Antibody Fv variants against a Pedobacter lipocalin-like domain-containing protein

The target, a lipocalin-like domain-containing protein from Pedobacter (residues unprefixed): MKKALLILFVAVASLTACKKDPEDKLQGRWNLTKAYFVESTNGTKTSEHNETYEKGDLYVVFDGNKISVYEDGELDDNGTFTATGNSITIKSNNGEEETNQLRWNSKKEFVITSEGTDVIGNTTYVYKSEMTFNKD

The starting Fv (heavy chain H: and light chain L:, each numbered sequentially): VH: EVQLVQSGAEVKKPGESLKISCKGSGYTFDKYYIGWVRQMPGKGLEWMGIINLKYNAARYSPSFQGQVTISADKSISTAYLQWSSLKASDTAMYYCARLFTNYPAFVFWGQGTLVTVSS VL: DIQMTQSPSSLSASVGDRVTITCRASQSRRSNLNWYQQKPGKAPKLLIYAAYNLASGVPSRFSGSGSGTDFTLTISSLQPEDFATYYCQQGRGNRSTFGQGTKVEVK

Predicted starting complex, target first:
């Protein structure tokens, strides 16, 4: 966005169709290539593993404001999305909504991270995942 | 202590409606999915579906889509499984269970509700 | 849809035996597989999640292995309380299914 256009759009900064916004960078097909999982109990790592994926095993397609998720060549879920420079929000067609941290390693590689916490008695479990996607 | 307490056993006739319940305690109820599992007499476990309690949004096994309704009332920490018209083949034990955070495994289970449908 | 086939359907074993139960998926599941134990008249109990992670409070004689299409639950030295039916479950979205079960009986 040029400086003159920035001044013009101060009052309308909510326009989401601007060139080079996060949704534009996500357009197209992206293959899951790596997944990293870690579990901690009361602050101590107790489990950790990595998985690798071949092209086409699991992929996502962003088309305009729509997202479709495919596993083993079959549609698994679909809905709409929005994104910022560091987050993605997906609203599934069944009404579910989830916001996850988004991190870019390059123009052709992004990572989705998520974290969950369970407290059972006096024990706190923390579960983290990092899912790496590469442009097709 | 996490607990899932289900409503009591039911004896019904074909064609009747039924709504059974699963009340959760000891955790933040709408933070986790609740699922339903059927076990027909002498048979194995069948995954029926799950519900995201925050959004009241259910997902069903293809075998159960359109056959049952999964719902919840967050104000009383309760999930439901409901039939509009029972069949004799619905005779089974029905379990509710809470999913593990961020992973689709059933970590806490209710005691089960036996539903008997006979003329 | 993903089909899960357990082997054997039943087995007879003695206390102290090493018991191995297998689960085969019709399509690759990676590590998206869980194991449950169920005793007569009781609700199932989670043993293993994500193929090889022990659930809280589960004894170390239980272990899980495998990836892709073939998964194994192992009991290294069977105890009296381990006579039960065991189920595998592939877990993901609206495609989750259970295997048909493996009954472990007293020899």

All structures and outcomes here are computed predictions, and none has been tested experimentally.

1. The first mutant changes Y to G at position H:55 and Y to R at position L:52. H:Y55 lies against E96 and E97 and hydrogen-bonds to the E97 backbone, while L:Y52 grazes H49. Predicted binding is far weaker, and the starting design remains the parent. The mutant cannot be placed reliably on the target. Losing the H:55 ring is a plausible cause, though the changes are not separated.

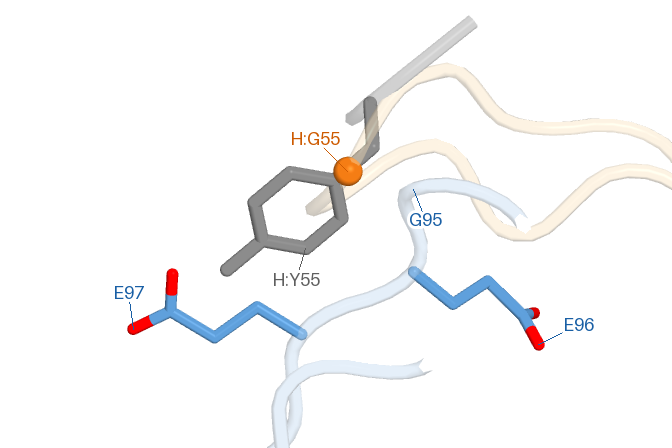
Y to G at position H:55 beside G95, E96 and E97, with the old side chain gray, the new orange and the target blue. These views use one predicted model apiece and draw its polar contacts as dashes; some don't hold up in repeat predictions, and the text doesn't count them.

2. Y to N at position H:55, alone, swaps the same ring over E96 and E97 for a small amide. Computed binding goes down sharply, and the parent stays. Again the placement is uncertain. Since neither G nor N serves, the broad aromatic face probably anchors CDR-H2 to this strand.

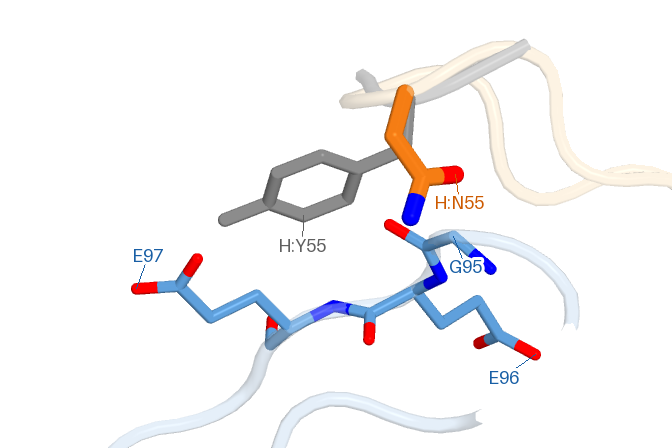
Y to N at position H:55, overlaid on the parent's pose, with G95, E96 and E97.

3. In CDR-L1, S to R at position L:28 replaces a serine that only brushes D72. Predicted binding is stronger, and this mutant becomes the parent. L:R28 forms a salt bridge with E54, the pose shifts, and H:Y103 settles against Y127. A long cation probably suits this spot because it reaches an acidic loop that serine cannot.

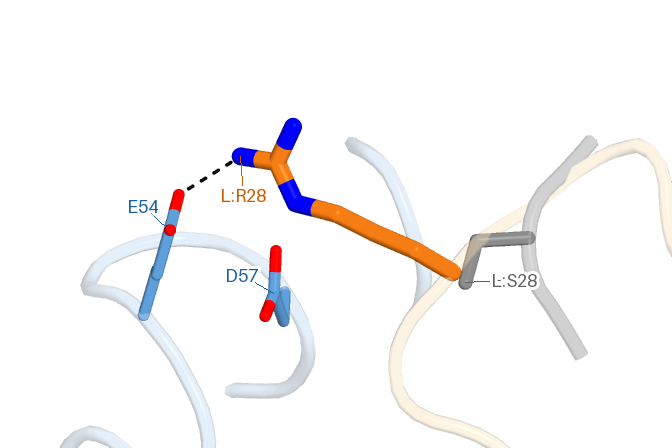
S to R at position L:28, with E54 and D57.

4. Next come T to W at position H:101 and N to H at position L:32. H:T101, in CDR-H3, rests along G116, T117 and D118, with hydrogen bonds involving the T117 backbone and its own; L:N32 has no lasting contact. Computed binding goes down, so neither change is kept. H:W101 lies instead over S114, E115 and G116, the pose moves, and H:N102 loses its hold on E115 and G116. L:H32 finds no partner. The rigid indole may be too bulky here, although it is not tested alone.

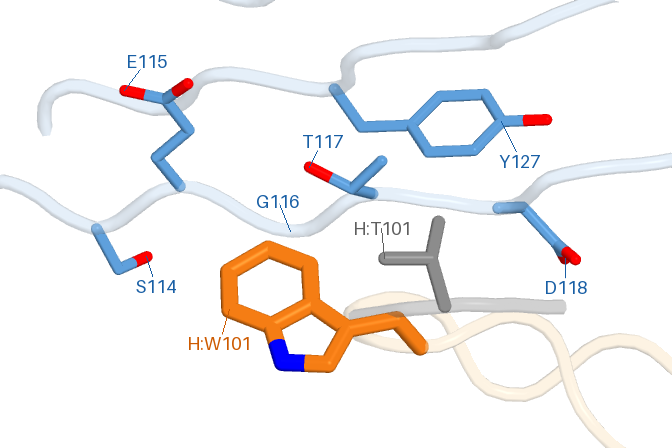
T to W at position H:101, with S114 through D118 and Y127.

5. This mutant combines A to L at position H:58, F to R at position H:100 and N to V at position L:32. The H:A58 backbone hydrogen-bonds to N94, H:F100 covers D118, I120 and Y125, and L:N32 is free. The parent stands, as predicted binding is weaker. In a shifted pose, H:R100 pairs with E39 and leans on Y127, H:L58 only skims N94, and L:V32 stays unengaged. The new salt bridge may not repay the lost aromatic packing and hydrogen bonds, but no single change can be blamed.

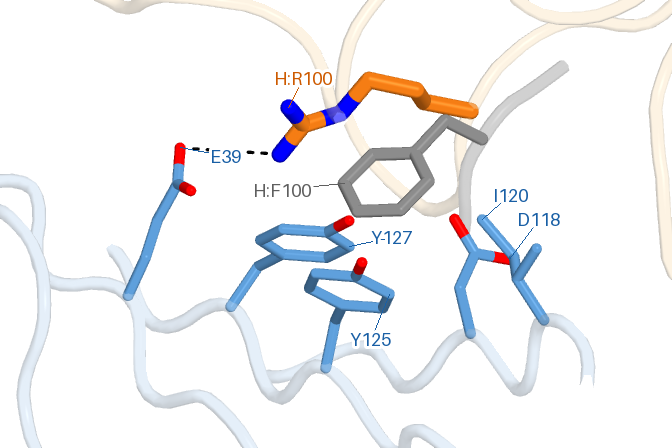
F to R at position H:100, with E39, D118, I120, Y125 and Y127.

6. T to A at position H:101 trims the side chain lying along G116 to D118. Computed binding holds about level, and the parent is retained. H:A101 still meets G116 and T117 and keeps the backbone hydrogen bond to D118, although H:N102 loses its bond to E115. The main chain seems to matter more here than the threonine hydroxyl.

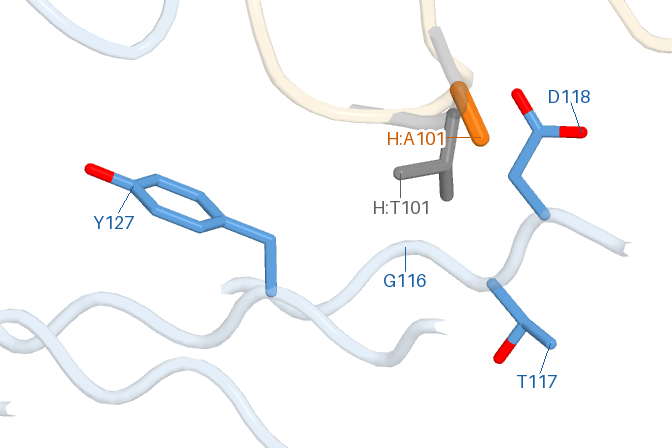
T to A at position H:101, with G116, T117, D118 and Y127.

7. The changes are R to S at position L:28, S to E at position L:31 and N to S at position L:53. In the parent, L:R28 pairs with E54, L:S31 contacts and hydrogen-bonds to H49, and L:N53 hydrogen-bonds to S47. Predicted binding is weaker, and all are discarded. L:S28 lets go of the target, L:E31 puts a carboxylate near E51, and L:S53 bonds to E39. Undoing the gain of mutant 3 probably costs something, and charge repulsion may add to it.

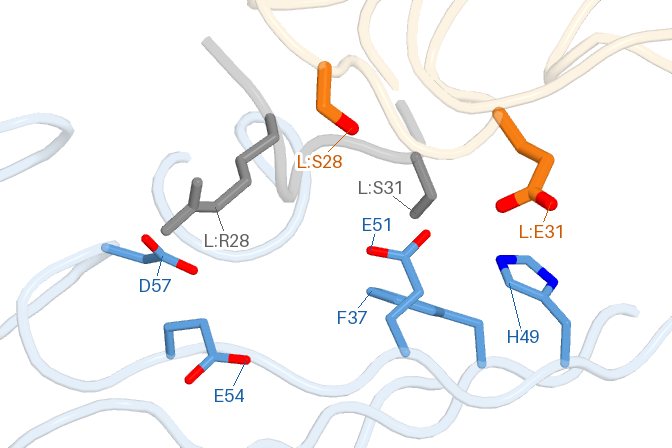
S to E at position L:31 and R to S at position L:28, with F37, H49, E51, E54 and D57.

8. N to E at position L:32 puts an acid where asparagine makes no persistent contact. Computed binding is essentially unchanged, leaving the parent in place. L:E32 sits near the like-charged E71, while L:R28 gains a salt bridge with D57. These effects might offset each other, but the contacts do not settle it.

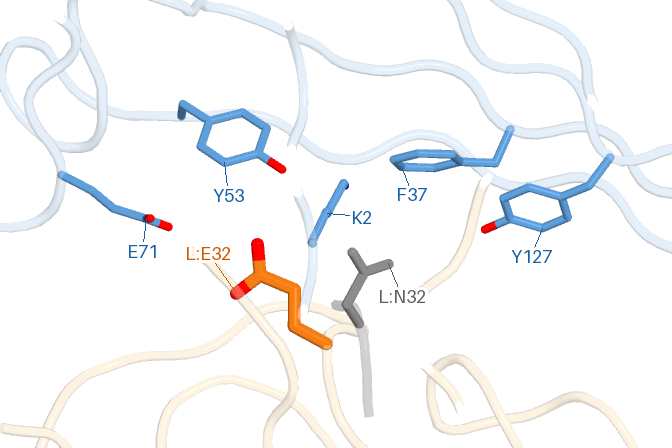
N to E at position L:32, with K2, F37, Y53, E71 and Y127.

9. Here the changes are S to Q at position L:31, N to S at position L:53 and G to K at position L:93. The old residues bond to H49, bond to S47 and make no regular contact, respectively. Computed binding goes up, and all three pass into the new parent. L:Q31 keeps the H49 contacts and adds a backbone hydrogen bond to E51, L:S53 bonds to E39, and L:K93 just reaches E98. H:Y55 loses its hydrogen bond to E97, and H:F100 its contact with Y125. A neutral amide plausibly suits the neighborhood of E51 better than the acid of mutant 7, but the credit belongs to the set.

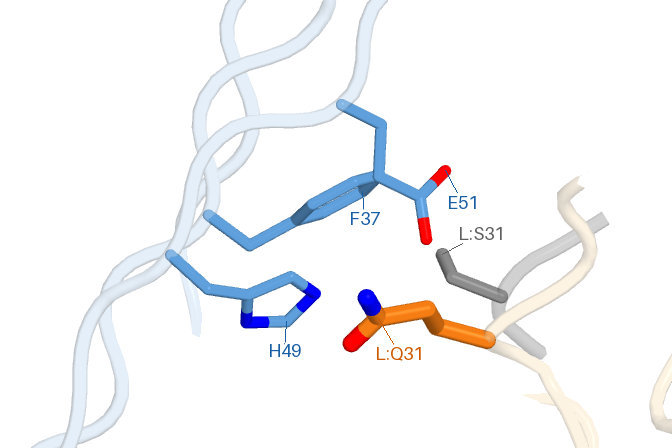
S to Q at position L:31, with F37, H49 and E51.

10. N to R at position L:32 comes with A to L at position L:55; neither old residue engages the target steadily. Predicted binding is stronger, making this the parent. L:R32 forms a salt bridge with E71, and L:L55 lightly meets I120 and Y125. Elsewhere, H:V107 closes on I120, L:R30 rests against Y53, and the H:T101 backbone bonds to D118. Arginine offers E71 a charge partner that H, V and E did not, though the leucine may contribute too.

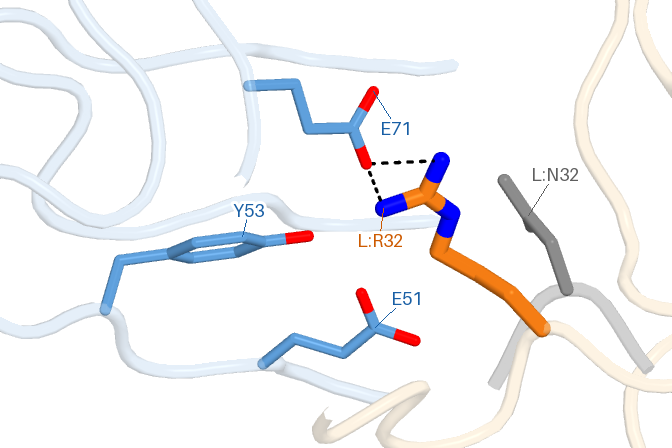
N to R at position L:32, with E51, Y53 and E71.

11. In CDR-H1, Y to H at position H:32 alters a ring that presses against D118. Computed binding goes down, and the tyrosine stays. H:H32 hardly reaches D118, H:T101 loses its packing against T117 and D118, and H:N102 no longer bonds to the Y127 backbone. The larger ring may help seat CDR-H3 as well as covering D118.

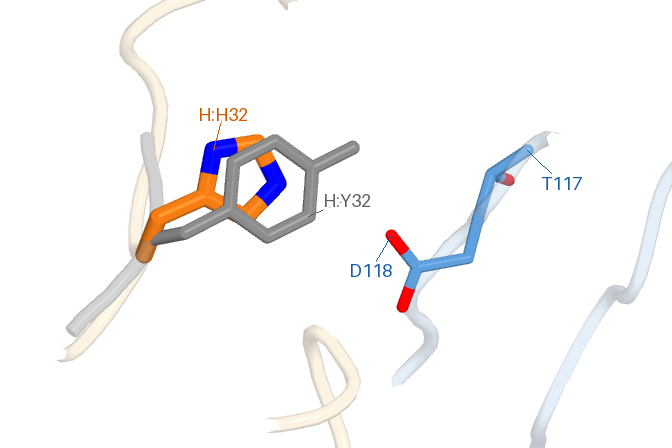
Y to H at position H:32, with T117 and D118.

12. This mutant has T to K at position H:101 and N to G at position H:102. H:T101 runs along G116 to D118, while H:N102 lies against E115 and G116 and hydrogen-bonds to S114 and the Y127 backbone. Predicted binding is much the same, so the parent continues. H:K101 preserves the threonine's contacts, whereas H:G102 only grazes G116 and Y127. The asparagine's bonds may be worth little, or the lysine may compensate.

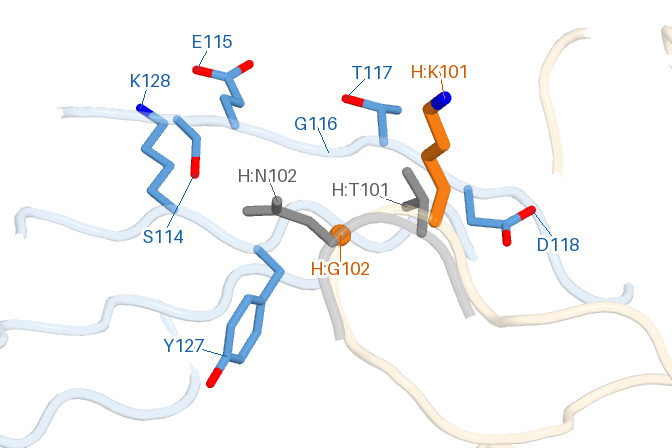
T to K at position H:101 and N to G at position H:102, with S114 through D118, Y127 and K128.

13. T to K at position H:101 and N to G at position H:102 recur, replacing the same strand contacts, now with P to F at position H:104, where proline has no stable contact. Computed binding again stays level, and nothing is carried forward. H:F104 finds no partner, H:K101 retains only a faint contact with Y127, and the H:G102 backbone bonds to Y127. H:Y103 gains a hydrogen bond to E39, and L:R32 trades E71 for E51 and Y53. The new contacts apparently balance the lost ones.

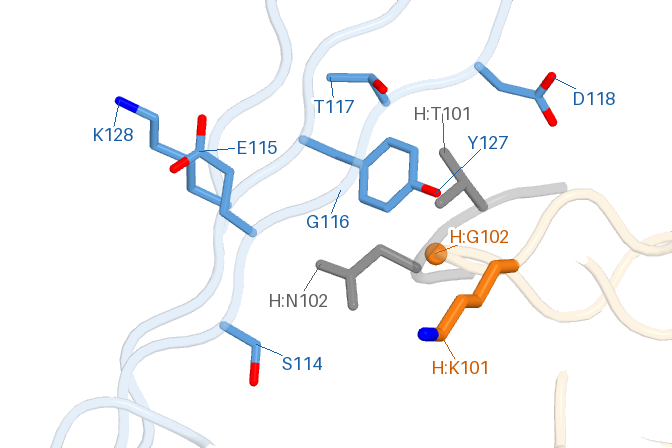
N to G at position H:102 and T to K at position H:101, with S114 through D118, Y127 and K128.

14. K to T at position H:31 accompanies R to H at position L:30. H:K31 hydrogen-bonds to the T117 backbone; L:R30 lies across E51 and Y53, bonds to the T52 backbone and pairs with D57. Predicted binding is weaker, and the parent is kept. H:T31 disengages, L:H30 holds only E51, and the pose shifts, with H:Y32 leaving D118 and H:F100 leaving I120. Both replacements give up reach and positive charge, and either could be responsible.

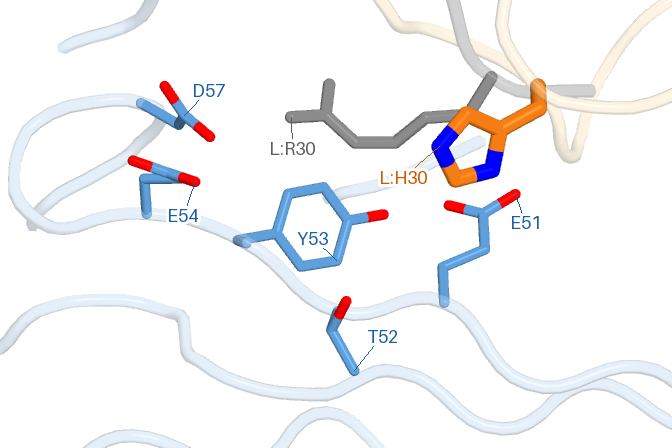
R to H at position L:30, with E51, T52, Y53, E54 and D57.

The best design is mutant 10, with a confidently modelled interface and far stronger predicted binding than the start. It carries L:R28, L:Q31, L:R32, L:S53, L:K93 and L:L55: VH: EVQLVQSGAEVKKPGESLKISCKGSGYTFDKYYIGWVRQMPGKGLEWMGIINLKYNAARYSPSFQGQVTISADKSISTAYLQWSSLKASDTAMYYCARLFTNYPAFVFWGQGTLVTVSS VL: DIQMTQSPSSLSASVGDRVTITCRASQRRRQRLNWYQQKPGKAPKLLIYAAYSLLSGVPSRFSGSGSGTDFTLTISSLQPEDFATYYCQQGRKNRSTFGQGTKVEVK

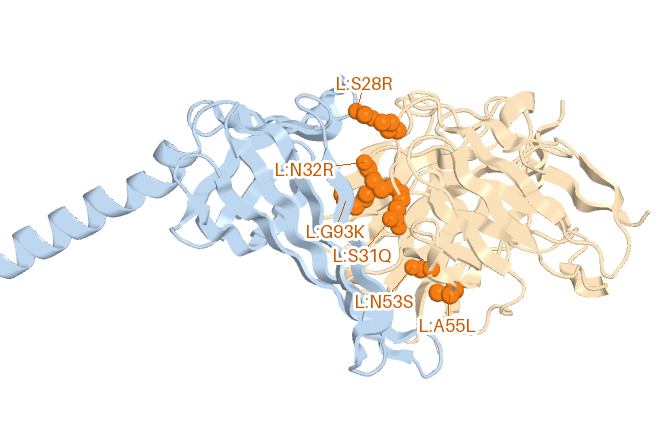
The final complex, with the target pale blue, the Fv pale orange and side chains that differ from the start as orange spheres.

Against this acidic surface, the predictions favor long positive side chains on the light chain. L:R28 and L:R30 address the E54 to D57 loop, while L:R29, L:R32, L:R92 and L:R95 meet E71, D72, E74 and D76. Of these, only L:R28 is shown to help on its own. L:31 appears best kept neutral and polar beside H49 and E51.

On the heavy chain, the predictions favor tyrosine at H:55 over G95 to E97 and at H:32 against D118, and less certainly phenylalanine at H:100 by I120 and Y125. H:R59 and H:R98 supply salt bridges that were never varied, and H:101 tolerates a small or flexible side chain. The changes to avoid are shrinking those tyrosines and, on the evidence of combined mutants, putting tryptophan at H:101, an acid at L:31, or shorter, uncharged residues at L:28, L:30 and H:31.